# Designing a minibinder for a GCN5-related N-acetyltransferase

The target is a GCN5-related N-acetyltransferase from Alphaproteobacteria: MADLIRRGTPADVDAITDLTMLAYSKWLALIGYEPLPMLADYAVAIREHRFDLLEVDGQLAALIETELRDDDLLVVNVAVSPDAQKRGHGRRLMALAEQIATEAGRSTLRLYTNERFEENIRLYASLRYAHERLETRANGARVVHMVKRMGSSLTTSGPYDRSGDRDQS

The starting binder is: MSEKARELLATFGEGGTARERLAALFSRMPDLPESDSKAILRELRKSGVSKNAMIIVPAMRVKSAVQKKDEEQTEAMLKLLRYL

Predicted complex (target, then binder):
Amino acid sequence: MADLIRRGTPADVDAITDLTMLAYSKWLALIGYEPLPMLADYAVAIREHRFDLLEVDGQLAALIETELRDDDLLVVNVAVSPDAQKRGHGRRLMALAEQIATEAGRSTLRLYTNERFEENIRLYASLRYAHERLETRANGARVVHMVKRMGSSLTTSGPYDRSGDRDQS
Amino acid sequence: MSEKARELLATFGEGGTARERLAALFSRMPDLPESDSKAILRELRKSGVSKNAMIIVPAMRVKSAVQKKDEEQTEAMLKLLRYL
Repeated sequence: MADLIRRGTPADVDAITDLTMLAYSKWLALIGYEPLPMLADYAVAIREHRFDLLEVDGQLAALIETELRDDDLLVVNVAVSPDAQKRGHGRRLMALAEQIATEAGRSTLRLYTNERFEENIRLYASLRYAHERLETRANGARVVHMVKRMGSSLTTSGPYDRSGDRDQS
Repeated sequence: MSEKARELLATFGEGGTARERLAALFSRMPDLPESDSKAILRELRKSGVSKNAMIIVPAMRVKSAVQKKDEEQTEAMLKLLRYL
């Protein structure tokens, strides 16, 4: 098994921090101020949120940080190492987040991202996240909130051969 | 690349971690022209310095420079990130 996904623990804080700094550095260069994930205190976050870590050949390649809330699952951070980008790791971790939400009885996922992170927004849109609202933060950052409702409007058809022209998901 | 850039690259020494050696080198690059900076970065990559090591150093230095309100150092490190 070349790839491994495992739960993050407090022992992983330094690796999580380094990976996040690496993954968001291109956005830092683009916008000229630190994206929110680069400002977070991961020693605190690891105790309050769930981290799932994707390792390739024993090296941390990507991570997803999620928070289970009363009505949804919040995707707090997705970080993919520059050396491991464009290999589908982000999509794979987003699929894991949907599984976590389903297993916890939540049909809604939410996230937010800087409006200028167009590659990220295109990825989320391709995963059927929709624009929900725009927030302007105190530092002038414009943050797009996006939402996905799993099984929205089409769940009664399912992937089976019984009802419609839709099946696989 | 200029003679000044070649002399600077030659100071990329042994001892310490790759991160520490890159930090020392990058701290001395802000006065170089863009072409020289790009040439140094390209030579480091050719010599086997990983892309991750090349990125993390200026990213961390932006954080420190912003905290110290050092706008000159902040912009210099952002320029290095943009070349990468």

Every structure and binding effect described here is computed rather than measured.

## Around the target's Asp18, Met21 and Leu22

The starting design is the current lead, and its Asn52, on helix 4, rests against the target's Leu22 and hydrogen-bonds to target Asp83. What does leucine in place of Asn52 do?

The variant ranks far lower and is set aside. It cannot be placed reliably on the target, so its contacts are unknown. A leucine side chain cannot hydrogen-bond, and may be a poor neighbour for the charged aspartate.

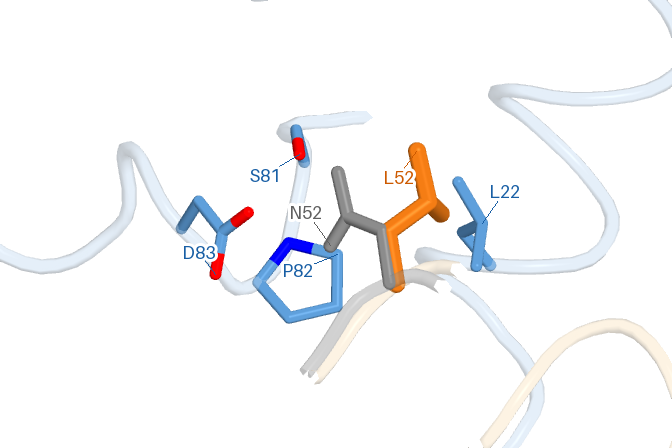
Leucine (orange) in place of Asn52 (gray), with the variant laid onto the earlier pose and target Leu22, Ser81, Pro82 and Asp83 in blue. These views use one predicted model apiece and draw its polar contacts as dashes; the text follows the consensus of the predictions, so the two can differ.

On binder helix 2, Arg19 forms a salt bridge with the target's Asp18. How does lysine in place of Arg19 compare?

It is inferior by the score, and arginine stays. No dependable binding mode emerges. Since lysine keeps the positive charge, arginine's reach or its broad guanidinium group may matter too.

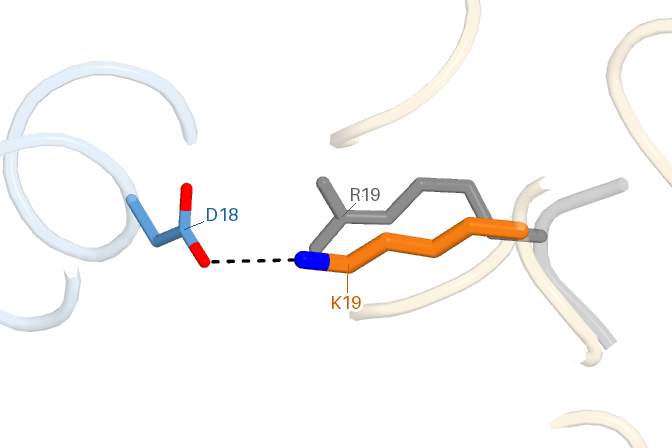
Lysine in place of Arg19, beside target Asp18.

The binder's Lys51 only grazes the target's Asp83. What follows from arginine in place of Lys51?

The swap is predicted to be neutral and is not kept. Arginine makes no lasting target contact, which suggests a peripheral position where either basic residue serves.

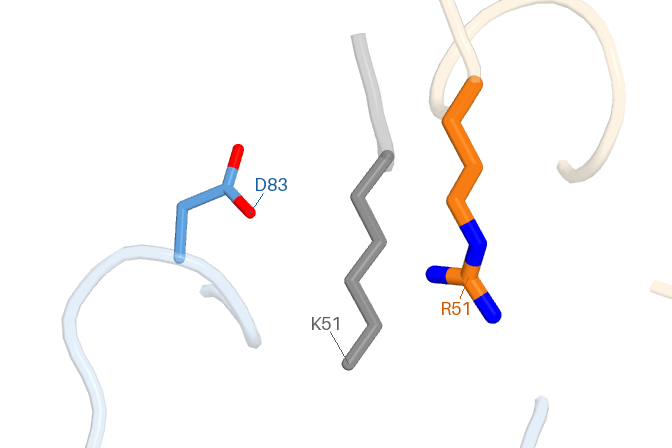
Arginine in place of Lys51, with target Asp83.

What about glutamine in place of Arg19, the binder's partner for target Asp18?

This trial ranks lower than the current lead, which stands. The variant's placement is uncertain. Glutamine can donate hydrogen bonds, but it has no charge for a salt bridge, a plausible reason for the loss.

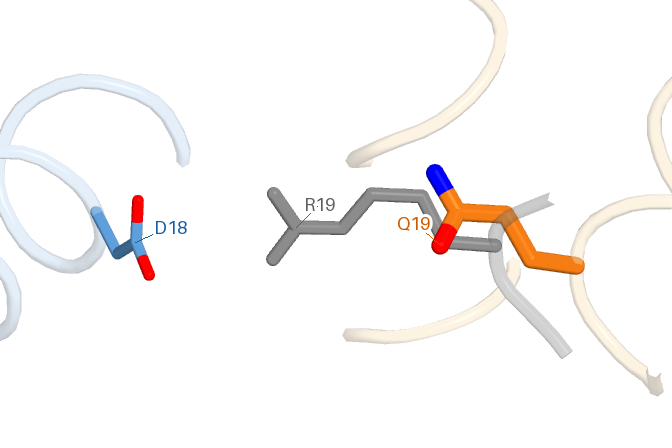
Glutamine in place of Arg19, with target Asp18.

Ala59, on binder helix 4, lightly brushes the target's Met21, Ser25 and Met38. How does lysine in place of Ala59 fare?

It is predicted to be strongly deleterious, so alanine remains. The complex cannot be modelled with confidence. Alanine probably sits where the proteins come close, leaving little room for a long, charged side chain.

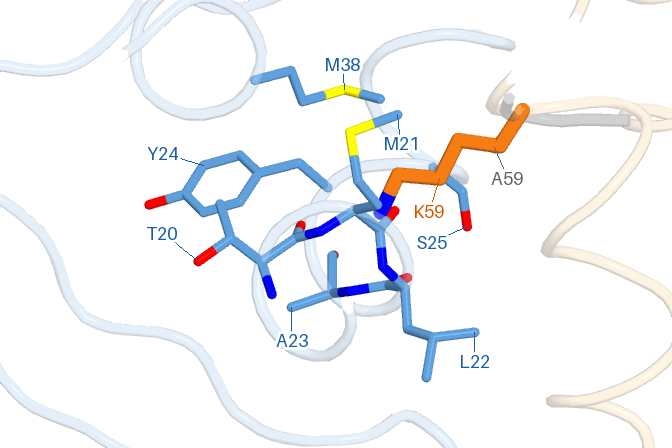
Lysine in place of Ala59, laid onto the earlier pose, with target residues including Met21, Ser25 and Met38.

Another trial puts glutamate in place of Arg19, which pairs with the target's Asp18. Where does it rank?

It ranks lower and is dropped. There is no trustworthy pose to inspect, though two acidic groups would be expected to repel. Positive, neutral and negative replacements all fall short, pointing to arginine's combination of shape and charge.

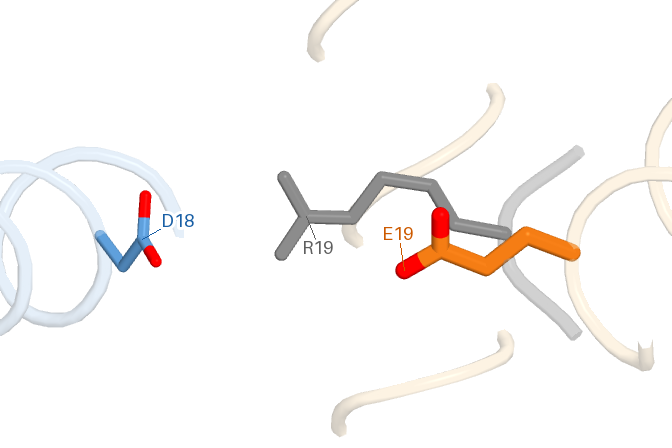
Glutamate in place of Arg19, with target Asp18.

Now take leucine in place of Ala18, arginine in place of Lys51, valine in place of Ile55 and glycine in place of Ala59. In the binder, Ala18 has no regular target contact, Lys51 grazes target Asp83, Ile55 leans on target Leu22, and Ala59 brushes target Met21, Ser25 and Met38. What is the joint effect?

The combination is inferior by the score and is discarded. Its binding mode is unresolved. Valine and glycine remove nonpolar surface, and glycine may loosen the helix. Only the swap at position 51 has been tried alone, with a neutral result, so no single culprit can be named.

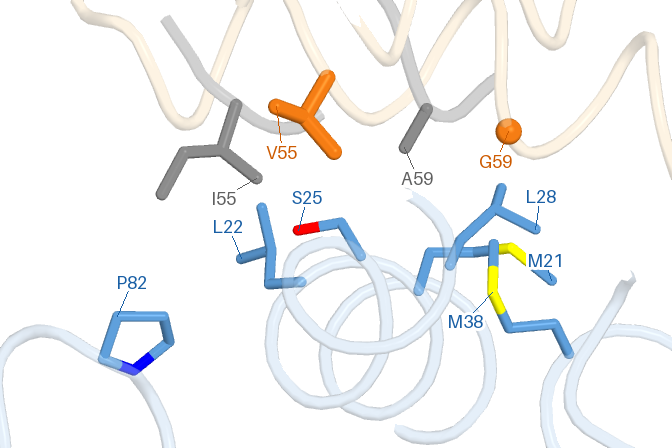
Valine in place of Ile55 and glycine in place of Ala59, with target residues including Met21, Leu22, Ser25 and Met38.

## Toward the target's Leu28 and the Gly32–Glu34 loop

Further along binder helix 4, Val66 makes no consistent contact with the target. What happens with arginine in place of Val66?

The design ranks far higher and becomes the current lead. Arg66 forms a salt bridge with target Glu34 and a hydrogen bond to the backbone of target Gly32, while binder Lys63 gains a backbone hydrogen bond to that same glutamate. The long side chain apparently reaches a loop that valine cannot. This seems to outweigh two losses: binder Asn52's bond to target Asp83, and binder Ile56's contact with target Met21.

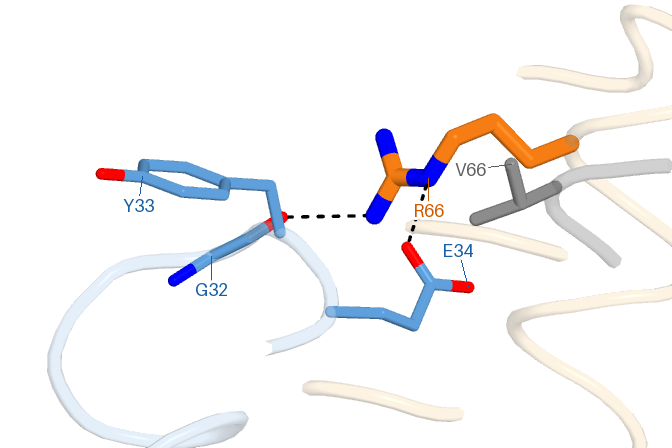
Arginine in place of Val66, with target Gly32, Tyr33 and Glu34.

In the current lead, Ile56 touches target Asp18 and Leu22, Met60 meets target Met21, Leu78 covers target Leu28 and Gly32, and Arg82 lies against target Ala29 and hydrogen-bonds to its backbone. What comes of valine in place of Ile56, lysine in place of Met60, phenylalanine in place of Leu78 and isoleucine in place of Arg82?

Together they are far inferior by the score, and none is kept. The binder shifts: its Val56 retains only target Leu22, Lys60 forms a salt bridge with target Asp18, Phe78 lies along target Gly32, Tyr33 and Glu34, and Ile82 has no stable partner. Binder Val62 also leaves target Leu28, and the hydrogen bonds from binder Lys63 and Arg66 to the loop disappear. The new salt bridge probably cannot repay so much disruption.

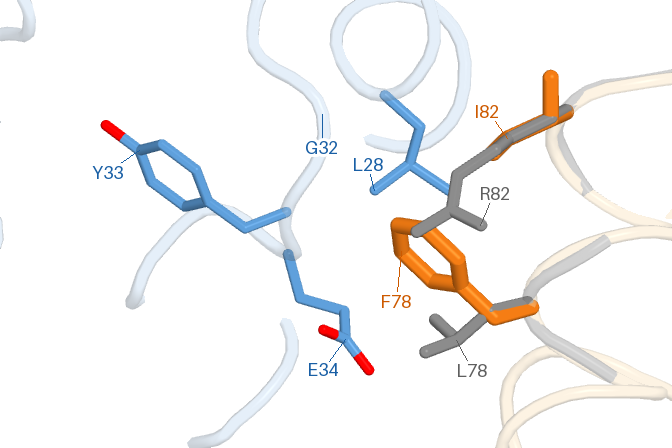
Phenylalanine in place of Leu78 and isoleucine in place of Arg82, with the old binder laid onto the new pose beside target Leu28, Gly32, Tyr33 and Glu34.

Consider glutamate in place of Ala18, leucine in place of Met54, valine in place of Lys63 and alanine in place of Glu75. Of these binder residues only Lys63 steadily engages the target, through its backbone bond to target Glu34 and contact with target Leu39. How does the set compare?

It is predicted to be beneficial, and all four swaps enter the current lead. Val63 still touches target Leu39 but lacks the hydrogen bond, and the other three remain without regular partners. The contacts do not explain the gain, and no one swap can take the credit.

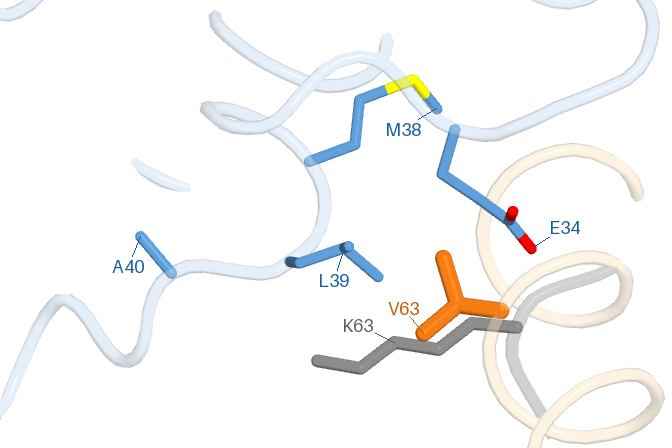
Valine in place of Lys63, with target Glu34, Met38, Leu39 and Ala40.

On the binder's contact face, Ile56 meets target Asp18 and Leu22, Met60 meets target Met21, Val62 touches target Leu28 and Glu34, and Leu78 touches target Leu28 and Gly32. What is the effect of aspartate in place of Ile56, tryptophan in place of Met60, phenylalanine in place of Val62 and tryptophan in place of Leu78?

The variant ranks far lower, leaving the current lead unchanged. No reliable complex is predicted. Three bulky rings may crowd the interface, and the new aspartate may repel target Asp18, but the trial cannot separate these effects.

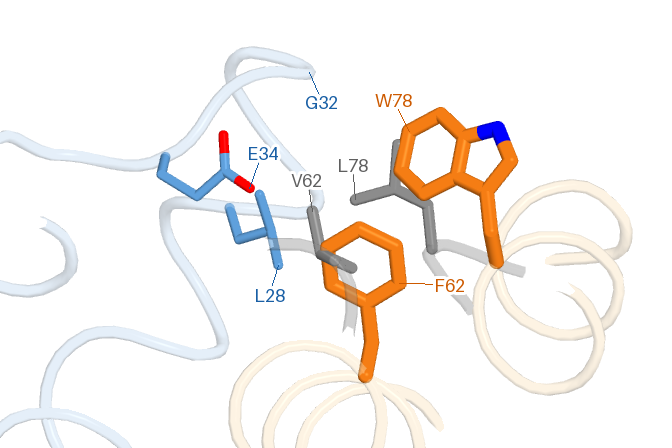
Tryptophan in place of Leu78 and phenylalanine in place of Val62, with target Leu28, Gly32 and Glu34.

## Binder helix 4 and its neighbours

The binder's Arg61 has no persistent contact with the target. What does methionine in place of Arg61 bring?

The result is superior by the score, and Met61 joins the current lead. Methionine has no persistent contact either, so the interface offers no explanation. An effect on the binder's own fold is one possibility.

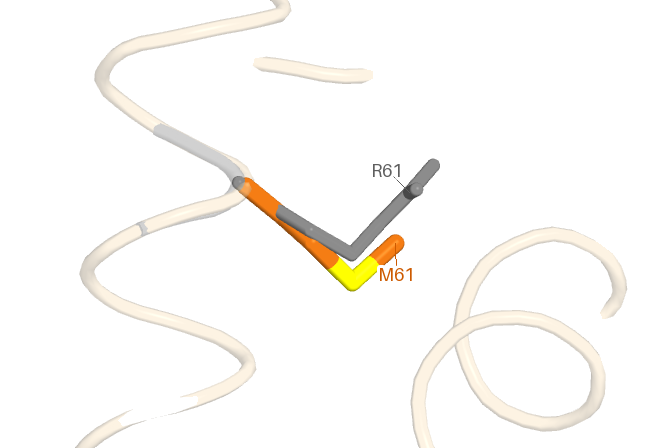
Methionine in place of Arg61, with no target residue near enough to draw.

Nearby, binder Ser64 likewise lacks a regular target partner. How does arginine in place of Ser64 fare?

It is predicted to be deleterious, and serine stays. Arginine finds no partner, but contacts change elsewhere. Binder Val63 gains target Glu34 and Met38, while binder Arg66 trades its hydrogen bond to target Gly32 for simple contact. On binder helix 5, Leu78 loses target Gly32 and Leu81 loses target Leu28. These indirect losses may account for the decline.

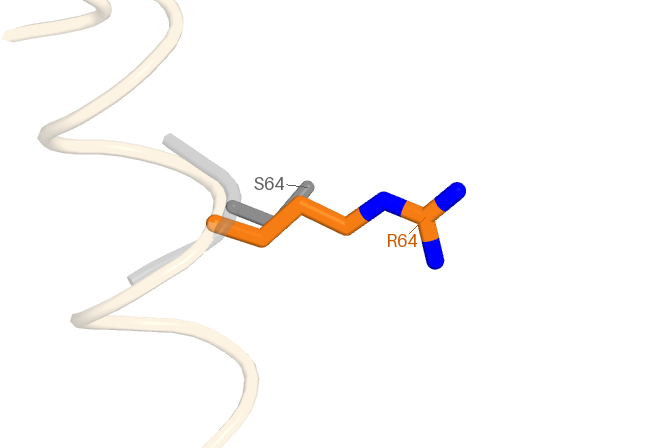
Arginine in place of Ser64, with no target residue close enough to show.

In the current lead, Arg19 pairs with target Asp18, Ile56 touches target Asp18, Met21 and Leu22, Ala59 skims target Leu28 and Met38, and Arg66 holds target Gly32 and Glu34. What follows from histidine in place of Arg19, glycine in place of Ile56, proline in place of Ala59 and tryptophan in place of Arg66?

This set is far inferior by the score and is not adopted. Its position on the target is uncertain. Both salt-bridging arginines are gone, and glycine and proline tend to destabilize helices, so several causes are plausible.

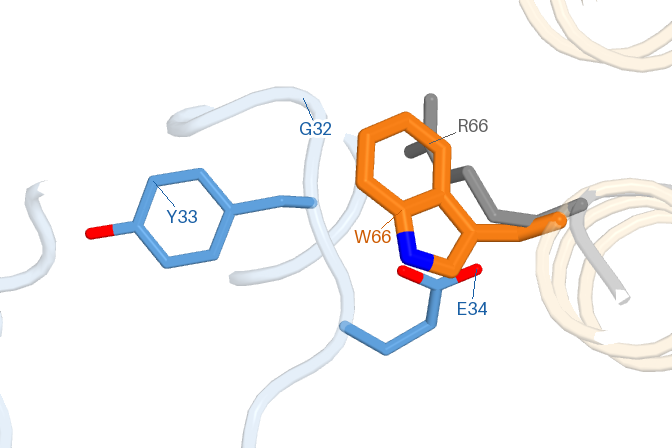
Tryptophan in place of Arg66, laid onto the earlier pose, with target Gly32, Tyr33 and Glu34.

Leu81, on binder helix 5, sits against the target's Leu28. Where does lysine in place of Leu81 rank?

It ranks lower, so leucine is retained. Lysine keeps the contact and hydrogen-bonds to the side chain and backbone of target Ser25, while binder Val63 and Arg66 add contacts around the loop. However, binder Leu78 loses target Gly32, and binder Arg82 lets go of target Ala29. The new bonds may not offset those losses and the cost of partly burying a charge.

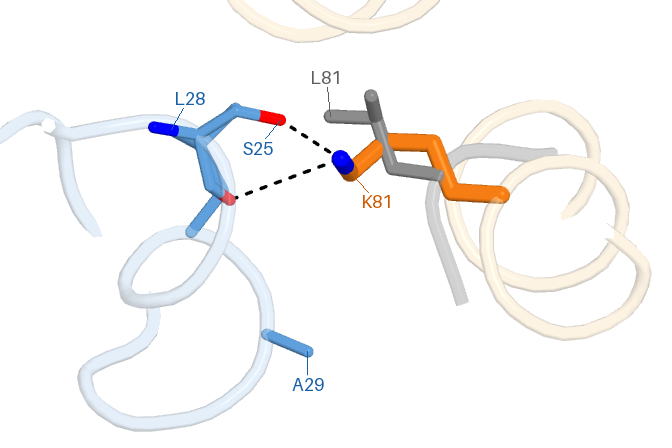
Lysine in place of Leu81, with target Ser25, Leu28 and Ala29.

## The whole interface

The best design carries Glu18, Leu54, Met61, Val63, Arg66 and Ala75. It ranks far higher than the start, and its interface is predicted with confidence.

Its sequence is: MSEKARELLATFGEGGTERERLAALFSRMPDLPESDSKAILRELRKSGVSKNALIIVPAMMVVSARQKKDEEQTAAMLKLLRYL

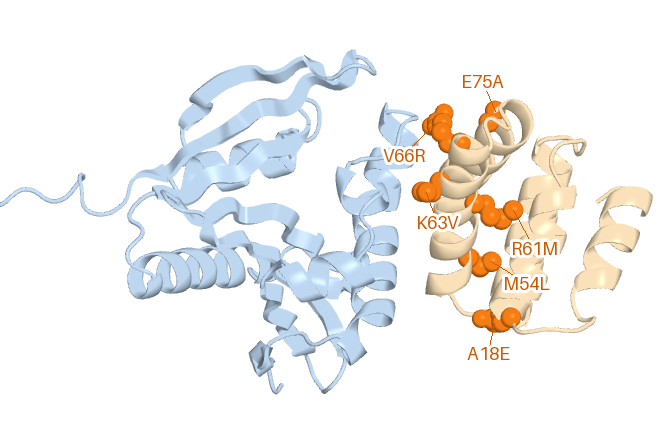
The final complex, with the target pale blue, the binder pale orange and the side chains that differ from the start as orange spheres.

The predictions favor a nonpolar binder face flanked by arginines. Arg19 pairs with target Asp18 and outranks lysine, glutamine and glutamate. Arg66, the clearest single gain, engages target Glu34 and the backbone of target Gly32. Between them, binder Ile55, Ile56 and Met60 cover the target's Met21–Leu22 patch, and binder Val62, Leu78 and Leu81 surround target Leu28. Binder Arg82 adds a hydrogen bond to the backbone of target Ala29. Most of these supporting positions are varied only in groups, so their individual needs are less certain.

The predictions also favor keeping the binder's polar Asn52 and its small Ala59 and Ser64. They argue against lysine at position 59 or 81 and, more tentatively, against bulky aromatics on the contact face and glycine or proline in helix 4. An added hydrogen bond or salt bridge is best judged alongside whatever contacts are lost elsewhere.